User: An aspartate on one helix of my target, a type VI secretion protein from Bacillota, is ringed by residues of a nanobody.

Target: MSNLEKRALRAGSFVHNNGKVLRTVNILRLKYNKLTGVQSVLEDDGIAEDEFLDSVNFLAEEGYIHLRRISNKEPAALADTDYTALEAKLTGKGIRLLAGGIEDDMIEV

Starting nanobody: QLQLVESGGGLVQAGGSMRLSCAASRNIALYEVGWHRQAPGKQRELVAKIFDESTDYADSVKGRFTISRDNTKNTVYLQMNSLKVEDTAVYYCAALIVVSTKYYWGQGTQVTVSS

The two are predicted to dock like this:
Amino acid sequence: MSNLEKRALRAGSFVHNNGKVLRTVNILRLKYNKLTGVQSVLEDDGIAEDEFLDSVNFLAEEGYIHLRRISNKEPAALADTDYTALEAKLTGKGIRLLAGGIEDDMIEV
Amino acid sequence: QLQLVESGGGLVQAGGSMRLSCAASRNIALYEVGWHRQAPGKQRELVAKIFDESTDYADSVKGRFTISRDNTKNTVYLQMNSLKVEDTAVYYCAALIVVSTKYYWGQGTQVTVSS
């Protein structure tokens, strides 16, 4: 398999994964959900841990999810904190994306 | 791969009580987890389910059975009280990934209620 073909497969998986992570973070809509729980579900759904983290980081950077520390409820980033100490909830932008009010070609909802 | 192991089944007299346990191999906090049962010659039916703090029960068991979970132990329980002969079945634990409608099933545990 060529390097170009590998990149195309990874890009397709990324777009798909972003939607699954977004929907799974929103599974208990009004609550922050621990990323360990989200990761556990998605691992069983065939998303590897590194792919999960790539999608979480993208969704947070693009403003689709809030990330915060479980311990003190302060905003946090994956660059600074192990994901096992973090929880997430959708932003208003994330909710609009799920509802079809906006589109993002990097996210297959 | 998520693994589910049921335990606590066995023989019990009508009017008695029994508690089933479903131990999961990993964190199941965001799964919908349910107990299903299948009597010989009958279709498998949902008995009770729990998703977060929300529970739902089949009409035939309401008031007698209670589903609960302990996320620190990755375990879901079914407390069965006032057991009847018609409760005799193999009881299966199932965990549902809601976003993909994907089910994981345990092997089942036999519950036999004698008169």
């Amino acid at each position: 398999m060529s390097n170009l073909e590998k990149r195309a497969l990874r890009a397709g998986s990324f777009v798909h994964n972003n939607g699954k992570v977004l929907r799974t973070v929103n599974i208990l809509r009004l609550k922050y959900n621990k990323l360990t729980g989200v990761q556990s579900v998605l691992e069983d759904d065939g998303i590897a841990e590194d792919e999960f983290l790539d999608s979480v980081n993208f969704l947070a950077e693009e403003g689709y999810i809030h990330l915060r520390r479980i311990s003190n409820k302060e905003p946090a980033a994956l660059a600074d904190t192990d994901y096992t100490a973090l929880e997430a909830k959708l932003t208003g932008k994330g909710i609009r994306l799920l509802a079809g009010g906006i589109e993002d070609d990097m996210i297959e909802v | 791969q998520l693994q589910l192991v049921e335990s606590g089944g066995g023989l019990v007299q009508a009017g008695g009580s029994m508690r089933l346990s479903c131990a999961a191999s990993r964190n199941i906090a965001l799964y919908e987890v349910g107990w299903h049962r299948q009597a010989p010659g009958k279709q498998r039916e949902l008995v009770a389910k729990i998703f977060d703090e929300s529970t739902d029960y089949a009409d035939s068991v309401k008031g007698r059975f209670t589903i609960s979970r302990d996320n620190t132990k990755n375990t879901v329980y079914l407390q069965m009280n006032s057991l009847k002969v018609e409760d005799t079945a193999v009881y299966y634990c199932a965990a549902l990934i809601v976003v993909s409608t994907k089910y994981y099933w345990g092997q089942g545990t036999q519950v036999t209620v004698s008169s």

How do they meet?

Advisor: That is target Asp44, numbering each chain sequentially rather than by an antibody scheme. With Glu43 and Asp45, it forms an acidic patch facing the binder's CDR1 and CDR3 loops, while CDR1 and CDR2 cover the target's hydrophobic Ile27 and Leu28. All structures and outcomes here are computed, so they are plausible estimates rather than measurements. Each trial edits the best design so far, called the reference.

User: What does N27Y do in CDR1?

Advisor: It scores level with the start and is not kept. Binder Asn27 makes a backbone hydrogen bond to target Ser40, whereas tyrosine only grazes target Gly37, so that bond seems dispensable.

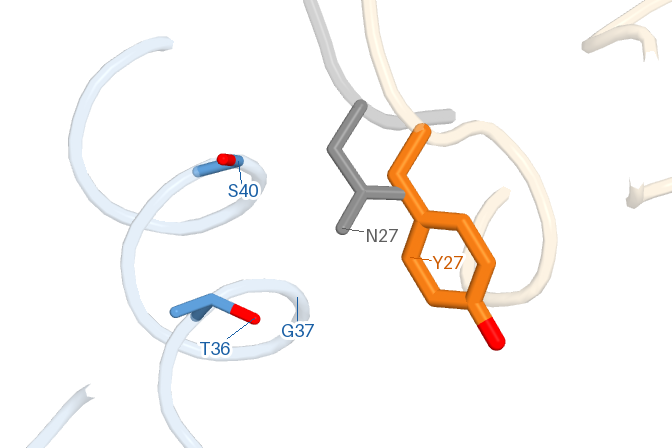
N27Y near target Thr36, Gly37 and Ser40, with the old side chain gray, the new orange and target residues blue. Throughout, dashed lines are the polar contacts of just the one model drawn; only those that persist from model to model count as bonds in the text.

User: And Y31D, in the same loop?

Advisor: That scores below the reference. Binder Tyr31 rests on target Val41 and hydrogen-bonds to Ser40 and Asp44. Aspartate hardly reaches Val41, and probably brings an unwelcome negative charge toward the acidic patch.

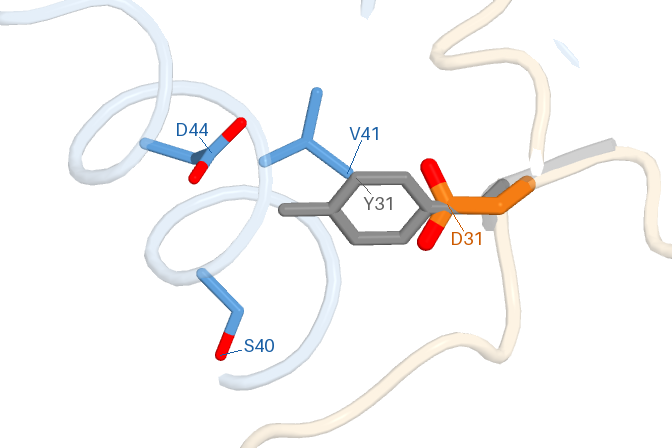
Y31D beside target Ser40, Val41 and Asp44.

User: What about Y104R in CDR3?

Advisor: It scores far above the start and becomes the reference. Arginine keeps tyrosine's hydrogen bond to the backbone of target Asp44 and adds a salt bridge to its side chain. Binder Lys102 also pairs with target Asp45, so complementary charge is the likely benefit.

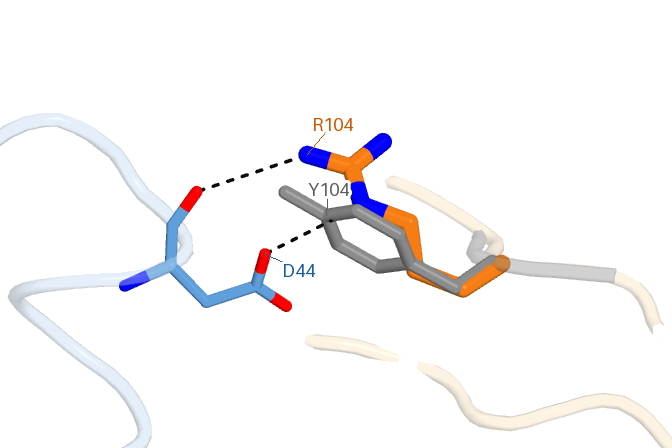
Y104R beside target Asp44.

User: V99Y with S100H, also in CDR3?

Advisor: The pair ties with the reference and is dropped. Like valine, binder Tyr99 lies against target Arg23, and it adds contact with Ile27 and a hydrogen bond to Thr24. Binder His100 preserves serine's bond to target Asp45. Larger side chains apparently fit without net benefit.

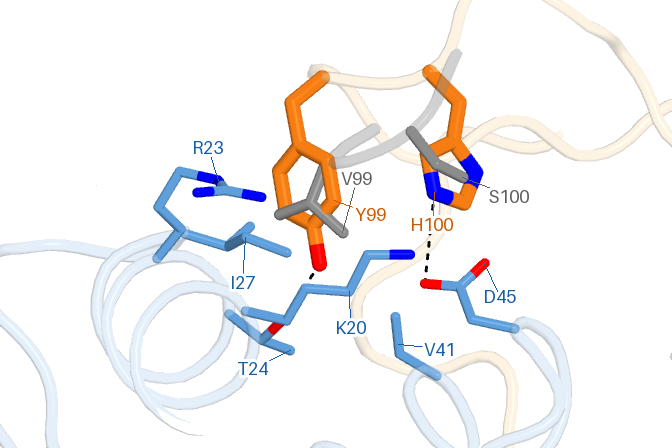
V99Y and S100H near target Arg23, Thr24, Ile27 and Asp45.

User: R26L in CDR1 together with I97D in CDR3?

Advisor: They score far below the reference, with no reliable placement of the binder. Binder Arg26 had a salt bridge to target Glu43, and Ile97 leaned on target Asp44 and Asp45. An aspartate there may be repelled, but this trial cannot separate the edits.

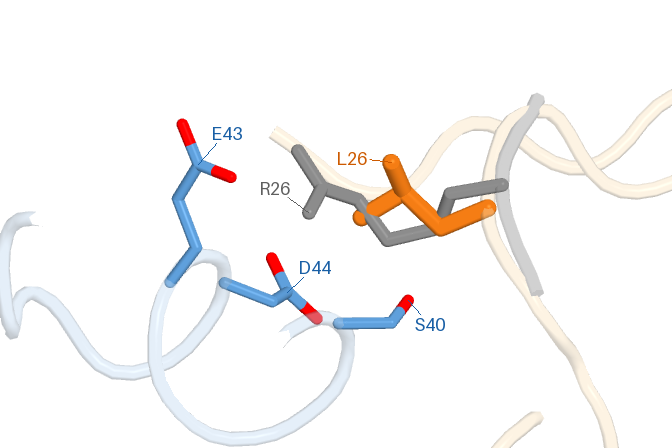
R26L near target Ser40, Glu43 and Asp44, with the variant overlaid on the earlier pose.

User: And R26L alone?

Advisor: It scores about even, so arginine stays. Leucine gives up the salt bridge but still touches target Glu43 and Asp44. That points to I97D, alone or in combination, as the cause of the previous drop.

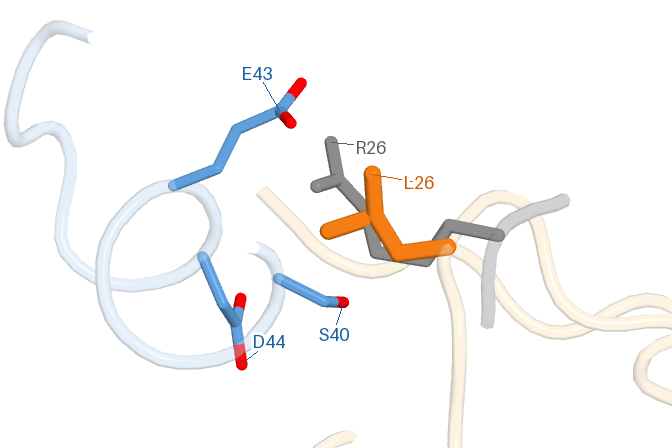
R26L beside target Ser40, Glu43 and Asp44.

User: How does L30I fare in CDR1?

Advisor: It scores far below the reference. Binder Leu30 nestles among target Ile27, Leu28, Asn33, Gly37 and Val38, while the isoleucine variant has no dependable docking position. Branching closer to the backbone probably fits this pocket poorly.

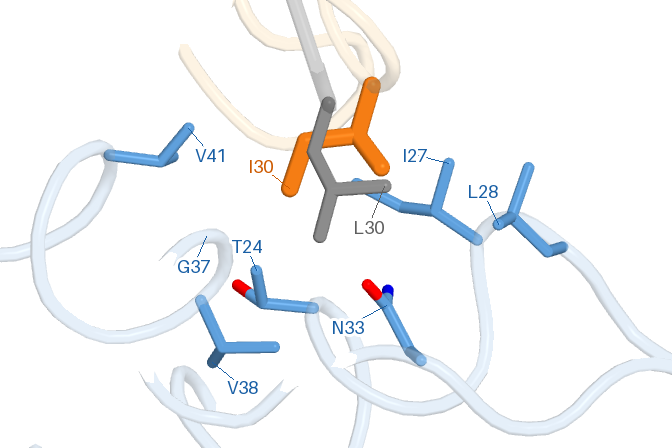
L30I among target Ile27, Leu28, Asn33, Gly37 and Val38.

User: What happens with V99P?

Advisor: It scores on a par with the reference and is set aside. Proline loses valine's contacts with target Arg23 and Thr24 and makes no lasting replacements, suggesting that they contribute little.

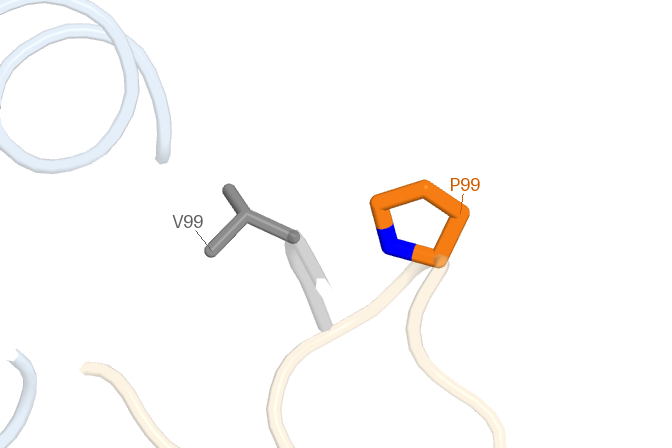
V99P, with the old binder overlaid on the new pose and no target residue near enough to draw.

User: And L30R?

Advisor: This scores far below the reference. Arginine hydrogen-bonds to target Asn33 and touches Gly37 and Val41, but abandons Ile27, Leu28 and Val38. A long, charged side chain seems a poor substitute in leucine's largely hydrophobic pocket.

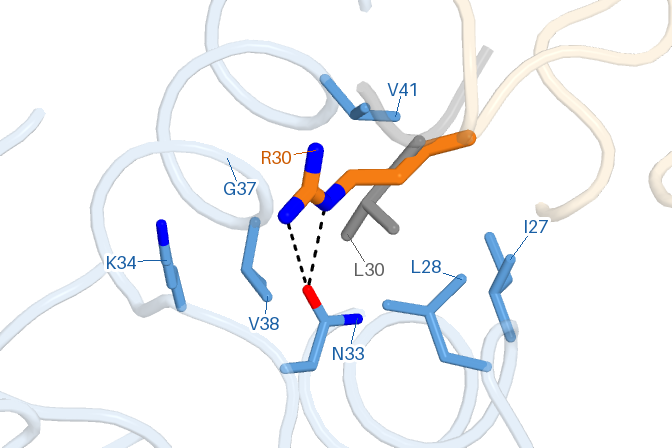
L30R near target Ile27, Leu28, Asn33, Gly37 and Val41.

User: V99I combined with R104Y?

Advisor: Together they score level with the reference, which stands. Binder Tyr104 loses the salt bridge to target Asp44 but still hydrogen-bonds to it, and binder Arg26 now bridges to that aspartate. Binder Ile99 trades target Thr24 for Ile27. These shifts may offset losing Arg104, though V99I is not tested alone.

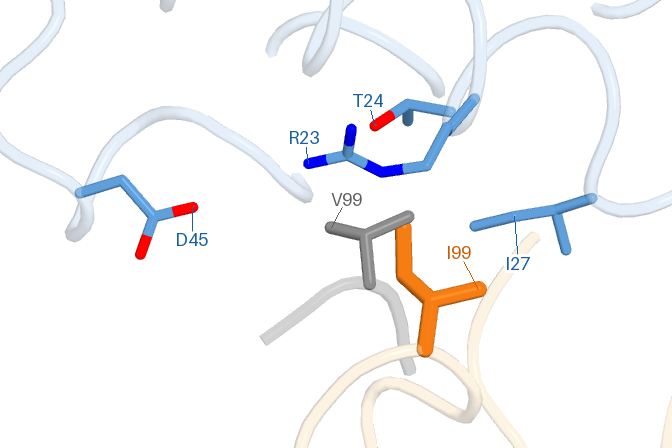
V99I near target Arg23, Thr24 and Ile27.

User: What of N27T?

Advisor: Threonine scores below the reference. It retains asparagine's backbone hydrogen bond to target Ser40, so the contacts do not explain the drop.

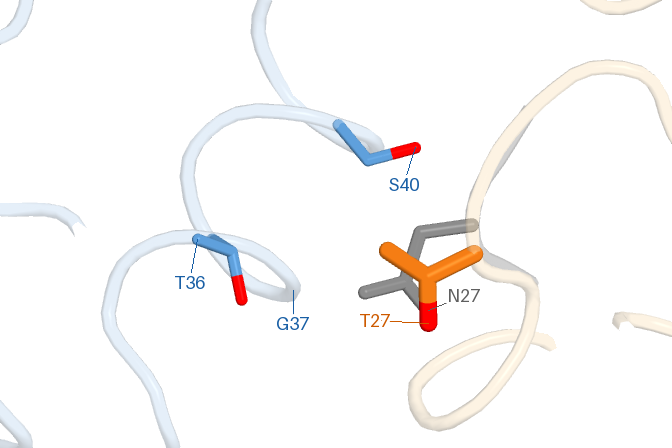
N27T beside target Thr36, Gly37 and Ser40.

User: F51L in CDR2, plus S100P?

Advisor: The pair scores above the reference, and both edits carry forward. Binder Leu51 touches target Leu28, where phenylalanine also reached Ile27. Binder Pro100 gives up the hydrogen bond to target Asp45 and just brushes Lys20. Binder Ile97 now meets target Ile27, so repacking may help, but neither edit can be credited from this trial.

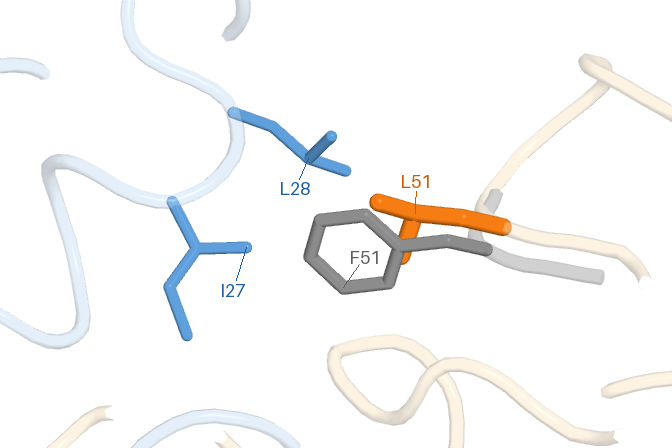
F51L beside target Ile27 and Leu28.

User: D52M in CDR2 with R104N?

Advisor: That variant scores far below the reference, and its placement is uncertain. Two salt bridges are removed: binder Asp52 to target Lys31, and binder Arg104 to target Asp44. Either loss, or both, could be responsible.

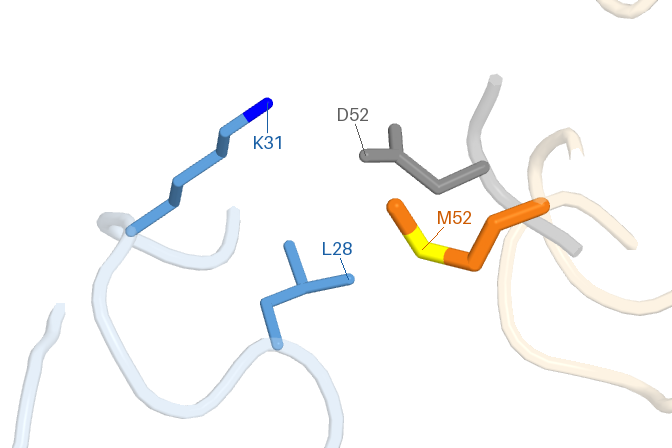
D52M beside target Leu28 and Lys31.

User: How about N27T with I97L?

Advisor: They score below the reference. Binder Thr27 lacks the contacts asparagine now makes with target Thr36 and Gly37, while Leu97 keeps target Val41 but loses Ile27. N27T already lowered an earlier reference, so I97L need not be at fault.

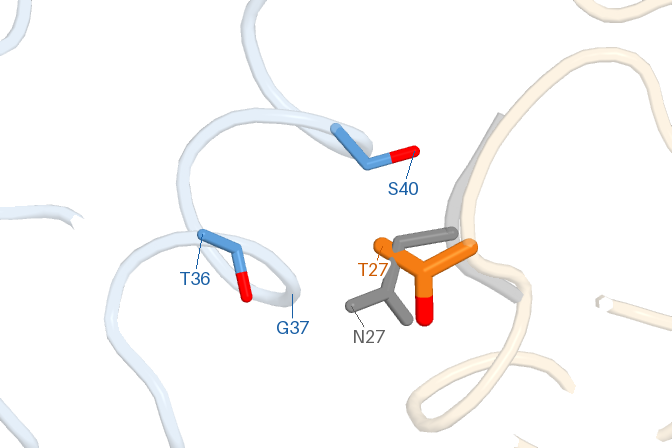
N27T near target Thr36, Gly37 and Ser40.

User: Y31F alongside K102Y in CDR3?

Advisor: This scores far below the reference, without a trustworthy pose. Phenylalanine lacks the hydroxyl that binder Tyr31 offers target Asp44, and tyrosine cannot reproduce binder Lys102's salt bridge to target Asp45. Their separate costs are unknown.

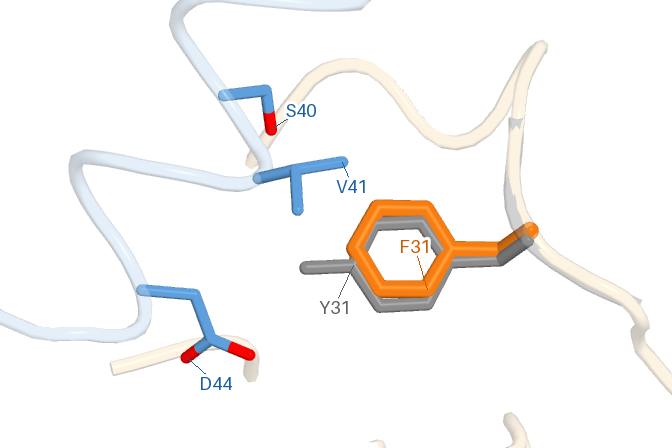
Y31F near target Ser40, Val41 and Asp44, with the variant overlaid on the earlier pose.

User: And Y31M?

Advisor: It scores about the same, so tyrosine stays. Methionine loses the hydrogen bond to target Asp44 but lies against Ser40 and Val41. Covering Val41, which aspartate failed to do, may matter more than that bond.

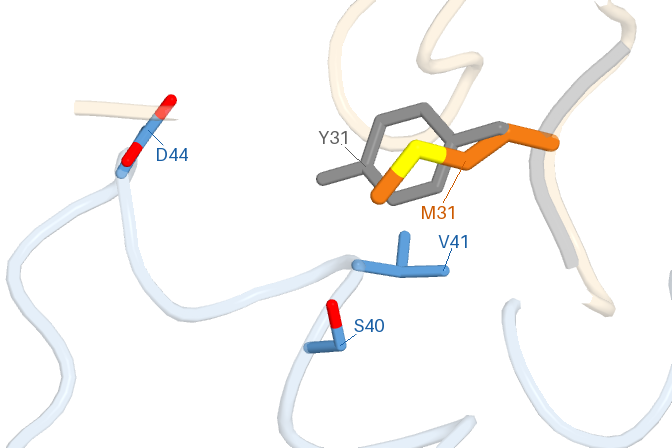
Y31M beside target Ser40, Val41 and Asp44.

User: What does L51H do?

Advisor: It scores below the reference. Histidine still touches target Leu28, but its polar ring probably suits that greasy surface less well. Neighboring binder Asp52 also loses its packing against target Lys31.

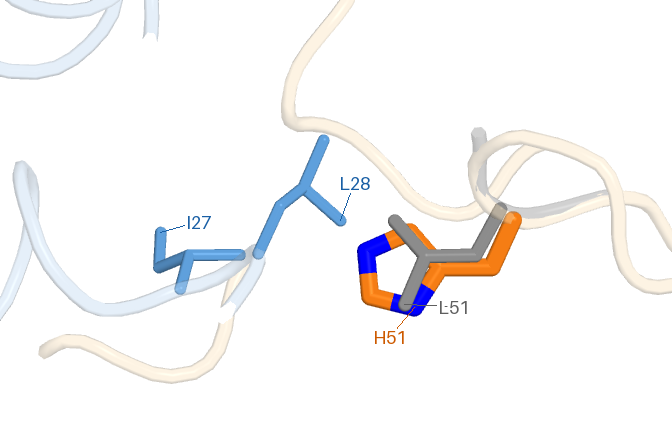
L51H beside target Ile27 and Leu28.

User: And P100S?

Advisor: Serine scores above the reference and is kept. Where proline only skimmed target Lys20, the hydroxyl restores a hydrogen bond to target Asp45, and binder Tyr31 and Ile97 settle back against target Asp44. A closer fit to the acidic patch likely explains the gain.

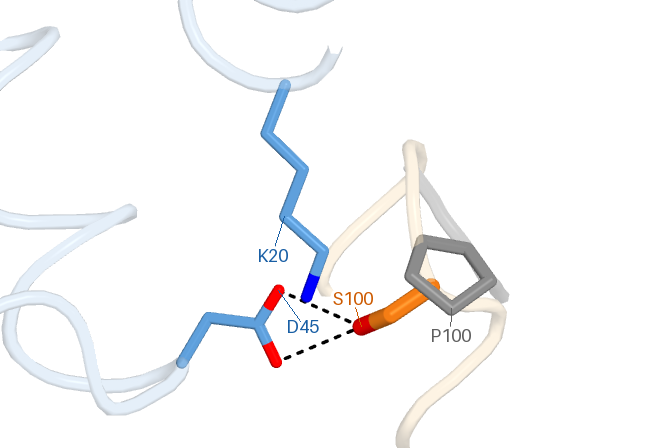
P100S near target Lys20 and Asp45.

User: Which design ranks highest overall?

Advisor: The one carrying F51L and Y104R: QLQLVESGGGLVQAGGSMRLSCAASRNIALYEVGWHRQAPGKQRELVAKILDESTDYADSVKGRFTISRDNTKNTVYLQMNSLKVEDTAVYYCAALIVVSTKYRWGQGTQVTVSS

It scores far above the start, with a confidently predicted interface. Only F51L separates it from the earlier Y104R reference, so that edit earns its own credit.

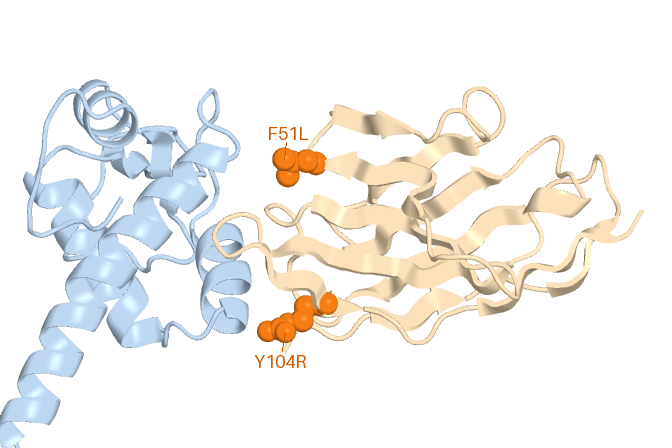
The final complex, with the target pale blue, the binder pale orange and side chains differing from the start as orange spheres.

User: What does this target want from a binder?

Advisor: The predictions favor positive charges and hydrogen-bond donors facing the acidic patch: binder Arg104 at target Asp44, and binder Ser100, probably with Lys102, at target Asp45. Around target Ile27 and Leu28, they favor leucine at binder positions 30 and 51. Binder position 31 needs enough nonpolar bulk to cover target Val41, and binder Asp52 may help by pairing with target Lys31.

Binder positions 26 and 99 appear tolerant. For predicted binding, avoid isoleucine or arginine at 30, threonine at 27, histidine at 51, and aspartate near the acidic patch, at 31 and probably 97.